# Substitutions in a minibinder against UPF0251 protein DRO94_00835

The target was UPF0251 protein DRO94_00835.

Target sequence: MRPKMCRRIWYCPEVRYFKPVGAGNFSDEINLTLDEFEAIRLKDYEGLDQRDAAERMDISQPTFHRLLESARKKIASALVCGKAIRIDGGVYIIMAERKPGRGRGRCGGFE

Starting binder sequence: GMSLREFERIVRRVEALARHPERATPEEWERVQADMQVLDRALFRIERRFGESSREFQRAMRAFERFEAAVLRLQAAMERRQQ

Predicted complex (target, then binder):
């Protein structure tokens, strides 16, 4: 049984690995944790302001800001340096599955 | 509210527990989970009191990151025991 945690995620991506296509060695990767992914999703994809996004994840605004900044830097590194992106790990609890209205991705696969 | 010294004491206690995570009891694990919520709320109060650029807030945030690393080690050990 997974121990109860404070950070709530509402969307669990089905695709957990993105790799660059093209010439070169792309063995390097960054790891985006699921709580970092959720921070990006809520703020940068769904457009919630920081207060509302932090509240939805049941975390403080400073913690949300840190997760978001970390996620943004990792993604930027992957784009600039041609690294793969893996989505795994983190400190979280999975809430009810919700789709963004396109029928893509859902939570429930981490058990 | 919680002082920075008390904040850091809790972090160090949990780091010590995480050095041998296989020895953590279920009661200690429940306390760590409660500690995480307490520390996260304290971060907000410290930021508000001292400001986001303050030495006090930056120390608290770095300590909280160490706390999270310890929690991950404890969590992994708890999950292994349940197999």
């Amino acid at each position: 049984m997974r121990p109860k945690m404070c950070r709530r995620i509402w969307y669990c991506p089905e695709v957990r690995y993105f790799k660059p296509v093209g010439a070169g060695n792309f063995s390097d990767e960054i790891n985006l944790t699921l709580d970092e992914f959720e921070a990006i999703r809520l703020k940068d994809y769904e457009g919630l302001d920081q207060r509302d996004a932090a509240e939805r994840m049941d975390i403080s605004q400073p913690t949300f800001h840190r997760l978001l900044e970390s996620a943004r830097k990792k993604i930027a590194s992957a784009l600039v340096c041609g690294k793969a992106i893996r989505i795994d790990g983190g400190v979280y609890i999975i809430m009810a599955e919700r789709k963004p209205g396109r029928g893509r991705g859902r939570c429930g696969g981490f058990e | 509210g919680m002082s920075l010294r008390e904040f850091e004491r809790i972090v160090r206690r949990v780091e010590a527990l995480a050095r041998h995570p296989e020895r953590a009891t279920p009661e200690e694990w429940e306390r760590v989970q409660a500690d995480m919520q307490v520390l996260d709320r304290a971060l907000f109060r410290i930021e508000r009191r001292f400001g986001e650029s303050s030495r006090e807030f930056q120390r608290a945030m770095r300590a909280f990151e160490r706390f999270e690393a310890a929690v991950l080690r404890l969590q992994a050990a708890m999950e292994r025991r349940q197999q």

All structures and effects were computed rather than measured, with designs compared by how their predicted interfaces scored.

## Phe57→Asp + Phe64→Trp + Glu79→Ala

In the starting binder, Phe57 rested on target Pro62, Phe64 grazed target Arg7, Thr63 and Arg66, and Glu79 brushed target Arg2 and Pro3. The design scored far below this parent and could not be placed reliably. Charge beside the proline or crowding by tryptophan may have contributed.

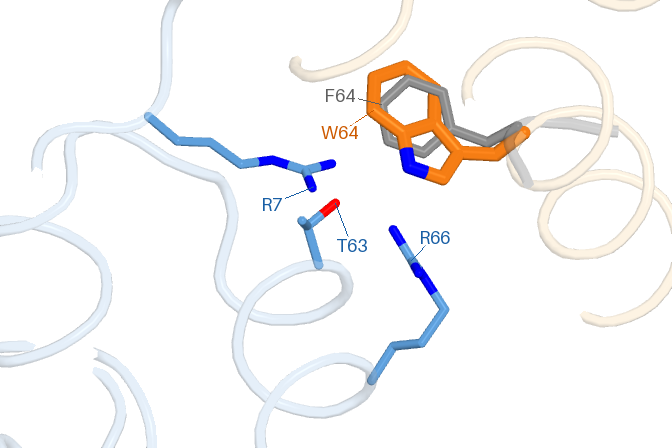
Phe64→Trp, overlaid on the parent pose near target Arg7, Thr63 and Arg66, with the old side chain gray, the new orange and target residues blue. These views use one predicted model apiece and draw its polar contacts as dashes; some don't hold up in repeat predictions, and the text doesn't count them.

## Glu30→Asp

Binder Glu30, in helix 2, had no lasting contact with the target. Shortening it was predicted to be harmless, and the parent was kept. Aspartate found no partner either, which probably explained the indifference.

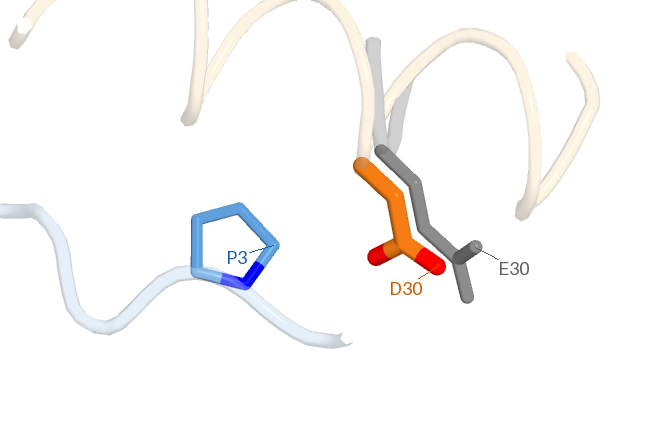
Glu30→Asp, with target Pro3.

## Phe44→Ala

Binder Phe44, in helix 2, lay against target Pro62. The alanine design outperformed the parent in silico and replaced it. Ala44 still met the proline, suggesting that a methyl group sufficed and the ring was more bulk than this spot comfortably held.

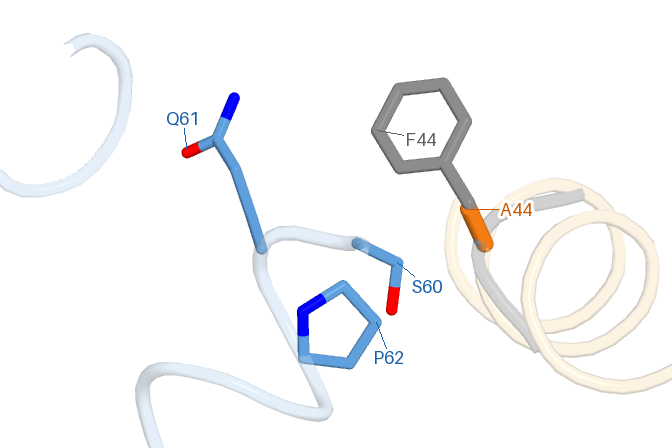
Phe44→Ala, with target Ser60, Gln61 and Pro62.

## Glu30→Tyr + Gln33→Tyr + Met36→Leu

Along binder helix 2, Glu30 was unengaged, Gln33 touched target Pro3 and Met5 and hydrogen-bonded to the target Lys4 backbone, and Met36 contacted target Val91. The design scored level with the parent and was not retained. Tyr30 reached target Met1, and Tyr33 covered target Pro3, Met5 and Cys6, but the hydrogen bond disappeared and Leu36 only skimmed the valine. Gains and losses may have cancelled.

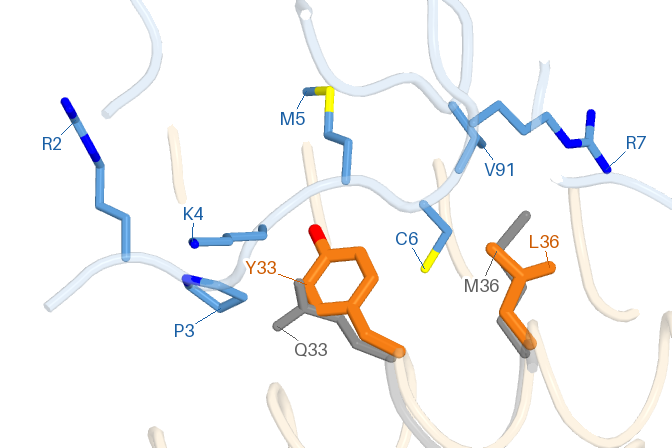
Gln33→Tyr + Met36→Leu, with target Arg2 through Arg7 and Val91.

## Phe57→Val + Phe64→Leu + Gln75→Ser

In binder helix 3, Phe57 and Phe64 leaned on target Pro62 and Thr63, respectively, while Gln75 hydrogen-bonded to the target Gly90 backbone. This combination was greatly inferior by the score. Val57 and Ser75 lost steady contact, and Leu64 only grazed target Thr63 and Arg66. The smaller side chains probably fell short, although their separate effects were unresolved.

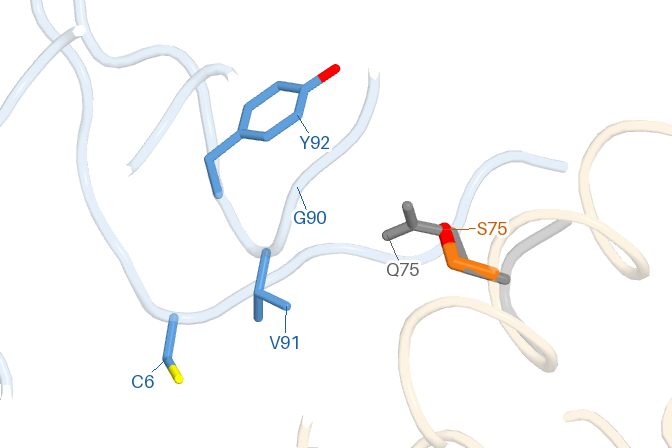
Gln75→Ser, with target Cys6, Gly90, Val91 and Tyr92.

## Met36→Ile + Asp40→Ile + Val71→Met

Binder Asp40 hydrogen-bonded to target Ser60 and Thr63, including the serine backbone, while Met36 and, faintly, Val71 touched target Val91. The substitutions were predicted to be very harmful, and no dependable pose emerged. An isoleucine side chain cannot accept hydrogen bonds, making the loss of Asp40 a plausible, though unisolated, cause.

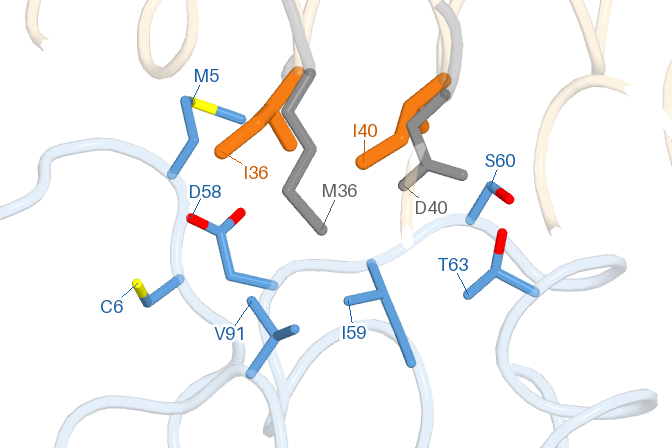
Asp40→Ile + Met36→Ile, overlaid on the parent pose near target Ser60, Thr63 and Val91.

## Gln33→Phe

Binder Gln33 sat against target Pro3 and Met5 and bonded to the target Lys4 backbone. Phenylalanine left the score essentially unchanged, so the parent stayed. The ring lay along target Pro3, Lys4 and Cys6, perhaps compensating for the hydrogen bond with nonpolar contact.

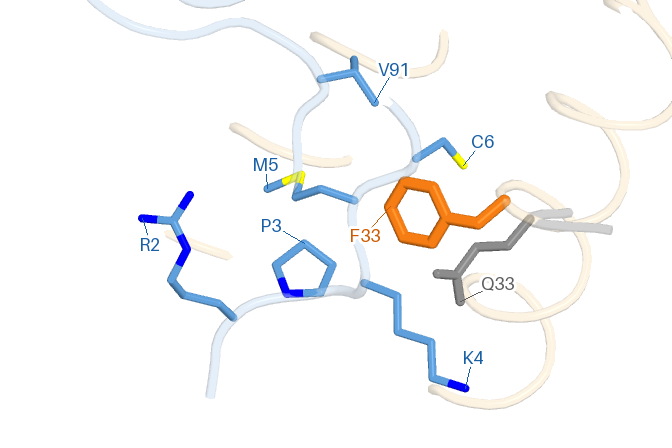
Gln33→Phe, with target Arg2 through Cys6 and Val91.

## Val71→Pro

Binder Val71, within helix 3, made only glancing contact with target Val91. The proline design underperformed severely in silico. That contact vanished, but so small a loss hardly explained the result. More likely, proline, which lacks a backbone amide hydrogen, disturbed a helix carrying much of the interface.

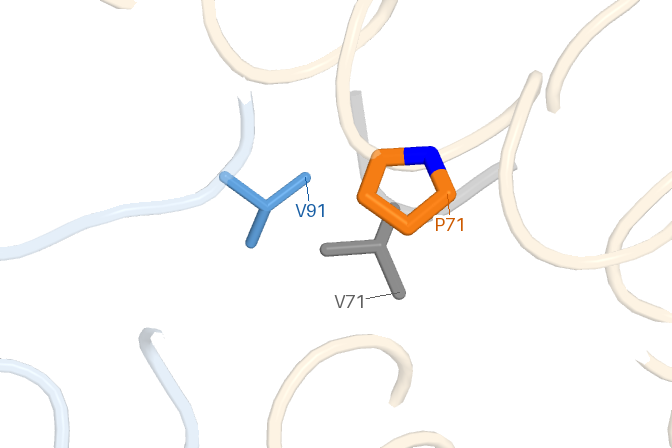
Val71→Pro, with target Val91.

## Gln33→Lys + Phe57→Leu + Glu65→Asn

Binder Gln33 engaged target Pro3 through Met5, Phe57 met target Pro62, and Glu65 formed a salt bridge with target Arg66. The design scored below the parent. Lys33 kept only target Met5, Leu57 still touched the proline, and Asn65 hydrogen-bonded to the arginine. Exchanging a charge pair for a neutral bond may have been costly, as may placing lysine near the target's basic N-terminus.

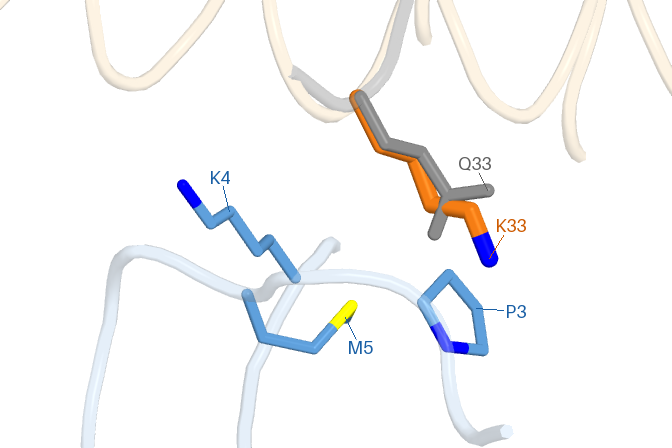
Gln33→Lys, with the parent overlaid on the new pose near target Pro3, Lys4 and Met5.

## Gln37→Lys + Phe67→Ala + Ala76→Arg

None of binder Gln37, Phe67 and Ala76 touched the target consistently in the parent. Together the substitutions were predicted to be helpful, and all were carried forward. Lys37 formed a salt bridge with target Asp58 and a hydrogen bond to its backbone. Binder Ala67 and Arg76 made no steady contact, and Met36 lost target Val91. The new charge pair was the most visible explanation, but was not tested alone.

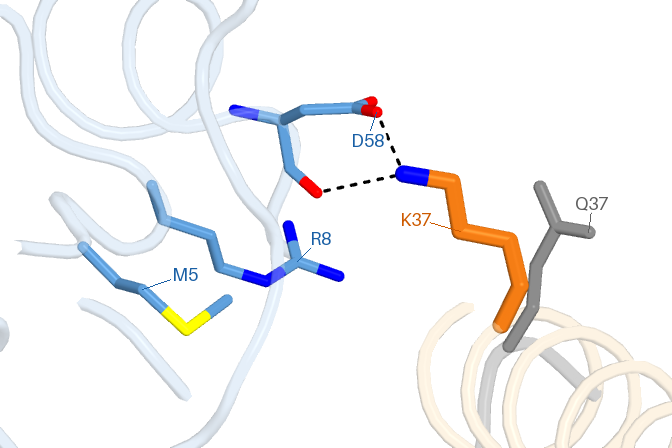
Gln37→Lys, with target Met5, Arg8 and Asp58.

## Lys37→Asn + Glu65→Tyr + Gln83→Trp

Binder Lys37 and Glu65 paired with target Asp58 and Arg66, respectively, while the terminal Gln83 was free. The design fell far below the parent in score, and its placement was uncertain. Removing a salt bridge from each contacting helix probably left it poorly anchored.

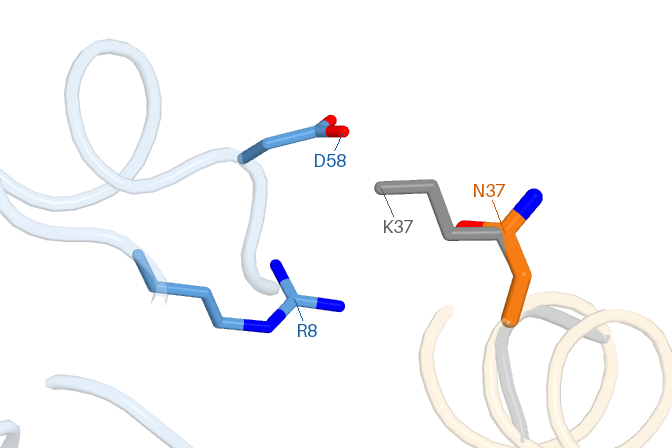
Lys37→Asn, overlaid on the parent pose near target Arg8 and Asp58.

## Gln75→Leu

Binder Gln75 hydrogen-bonded to the backbone of target Gly90. Leucine was inferior by the score. It settled against target Pro3 instead, suggesting that nonpolar contact could not replace an amide able to bond with exposed backbone.

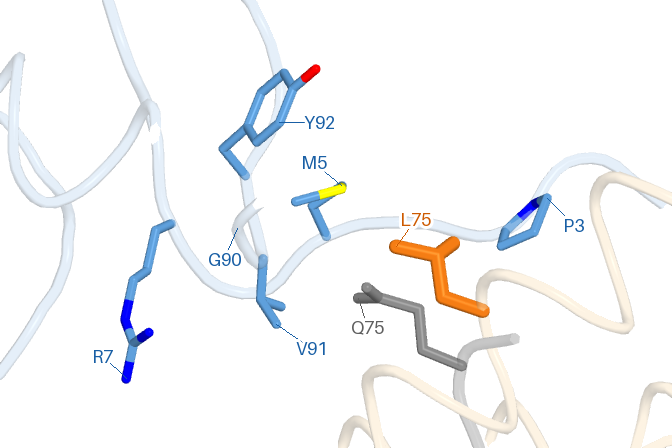
Gln75→Leu, with target Pro3, Gly90, Val91 and Tyr92.

## Lys37→Gln + Ala44→Phe + Ala67→Phe

These substitutions restored starting residues where binder Lys37 paired with target Asp58, Ala44 met target Pro62, and Ala67 had no partner. The design underperformed by a wide margin in silico. Gln37 merely brushed target Cys6, Phe44 kept the proline contact, and Phe67 remained unengaged. Although binder Met36 regained target Val91, the lost salt bridge and restored bulk at position 44 probably mattered more.

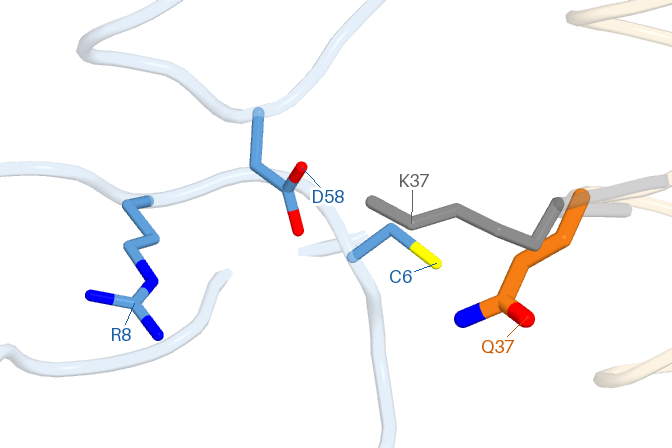
Lys37→Gln, with target Cys6, Arg8 and Asp58.

## Met36→Leu + Leu72→Glu + Glu79→Gln

Binder Met36 and Glu79 lacked steady contacts, and Leu72 lightly touched target Gly90 and Val91. The design scored above the parent and succeeded it. Glu72 hydrogen-bonded to the target Gly90 backbone, Gln79 bonded to target Tyr92, and Leu36 grazed target Cys6 and Val91. Elsewhere, binder Phe64 and Glu68 gained packing against target Thr63 and Arg7, respectively, while Asp40 lost target Ile59. Better polar pairing with the loop around target Gly90 may have driven the joint gain.

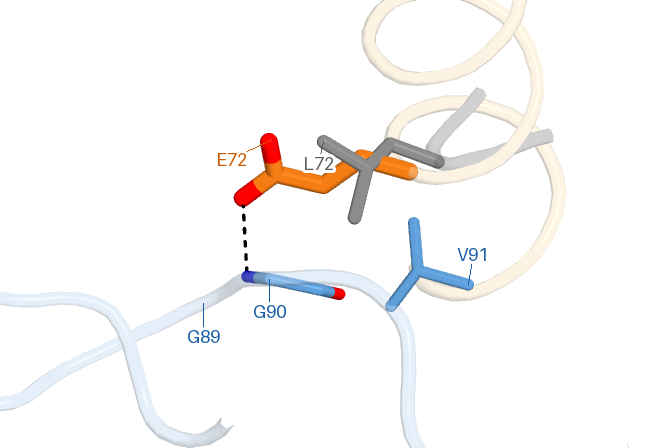
Leu72→Glu, with target Gly89, Gly90 and Val91.

## Gln33→Lys + Leu36→Glu + Glu65→Ala

Binder Gln33 contacted target Met5, Leu36 skimmed target Cys6 and Val91, and Glu65 paired with target Arg66. The set was predicted to be strongly harmful. The binder adopted a different pose, with Lys33 and Glu36 disengaged and Ala65 against target Pro62. Losing the salt bridge and putting charge in a nonpolar spot could both have encouraged the shift.

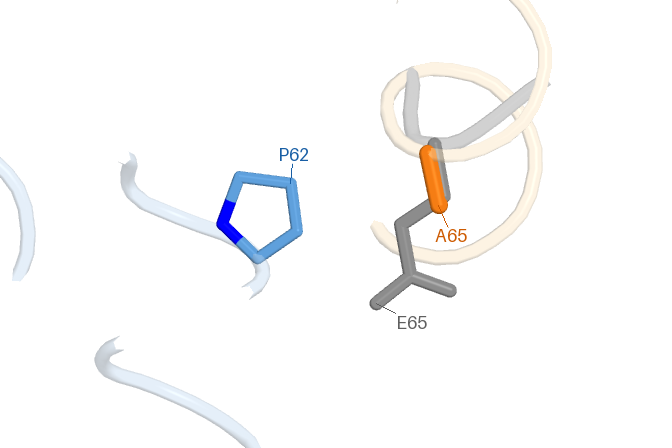
Glu65→Ala, with the parent overlaid on the new pose near target Pro62.

## Glu30→Gln + Glu65→Gln + Glu68→Phe

All three binder glutamates formed salt bridges: Glu30 with target Arg2, Glu65 with target Arg66, and Glu68 with target Arg7 and Arg66. By the score, the design was far inferior, and it had no trustworthy pose. Depriving these arginines of their acidic partners was the likely reason.

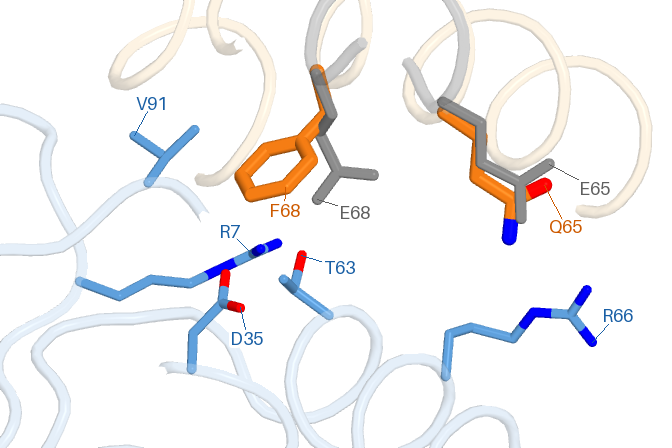
Glu68→Phe + Glu65→Gln, with target Arg7, Asp35, Thr63, Arg66 and Val91.

## Leu43→Arg

Binder Leu43, in helix 2, only just reached target Thr63. With arginine, the design scored far below the parent and could not be positioned with confidence. The slight original contact did not explain this; a long, charged side chain may have disrupted the binder's own packing or the nearby hydrogen bonds of its Asp40.

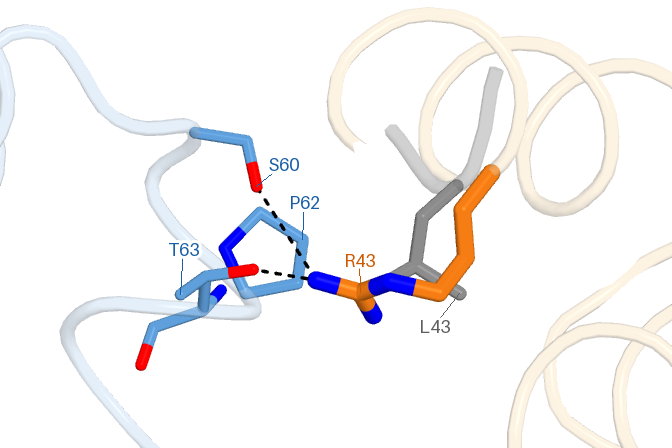
Leu43→Arg, with target Ser60, Pro62 and Thr63.

## Glu30→Asp

In this parent, binder Glu30 lay against target Arg2 and formed a salt bridge with it. Aspartate performed about equally in silico and was not adopted. Asp30 lost the bridge and only brushed target Lys4, while binder Asp40 regained target Ile59. This peripheral charge pair therefore seemed dispensable.

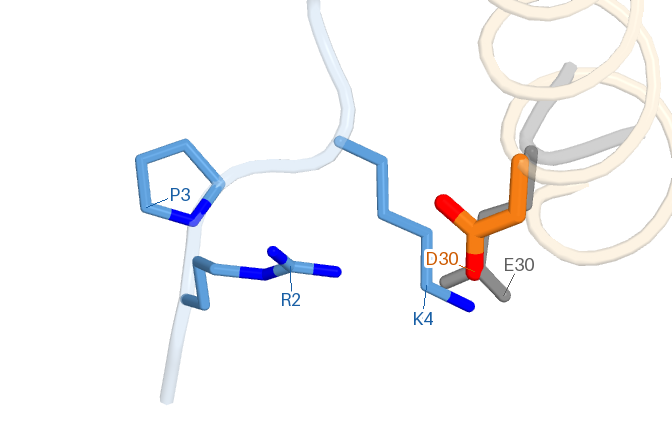
Glu30→Asp, with target Arg2, Pro3 and Lys4.

## The resulting binder and the target's preferences

The best design carried Met36→Leu + Gln37→Lys + Phe44→Ala + Phe67→Ala + Leu72→Glu + Ala76→Arg + Glu79→Gln. It scored far above the starting binder, with a confidently predicted interface.

Final sequence: GMSLREFERIVRRVEALARHPERATPEEWERVQADLKVLDRALARIERRFGESSREFQRAMRAFERAEAAVERLQRAMQRRQQ

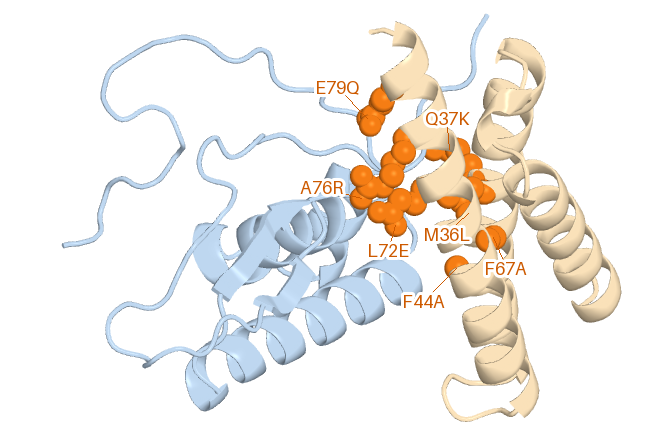
The final complex, with the target pale blue, the binder pale orange and side chains that differ from the start as orange spheres.

The predictions favored complementary charges on the binder: Glu65 and Glu68 facing target Arg66, with Glu68 also reaching target Arg7, and Lys37 facing target Asp58. Binder Arg76 also paired with target Asp88 in the final model. Hydrogen-bonding side chains were favored at binder Asp40, against target Ser60 and Thr63, and at Glu72, Gln75 and Gln79, along target Gly90 and Tyr92. Around target Pro62 and Thr63, the preferred binder surface combined a small Ala44 with the larger, nonpolar Phe57, Met61 and Phe64. Among these positions, only 44 and 75 were tested singly.

Binder positions 30 and 33 tolerated some variation. The predictions disfavored proline at 71, arginine at 43, phenylalanine at 44 and leucine at 75, along with every combination that removed the acid at 40, 65 or 68 or the ring at 57.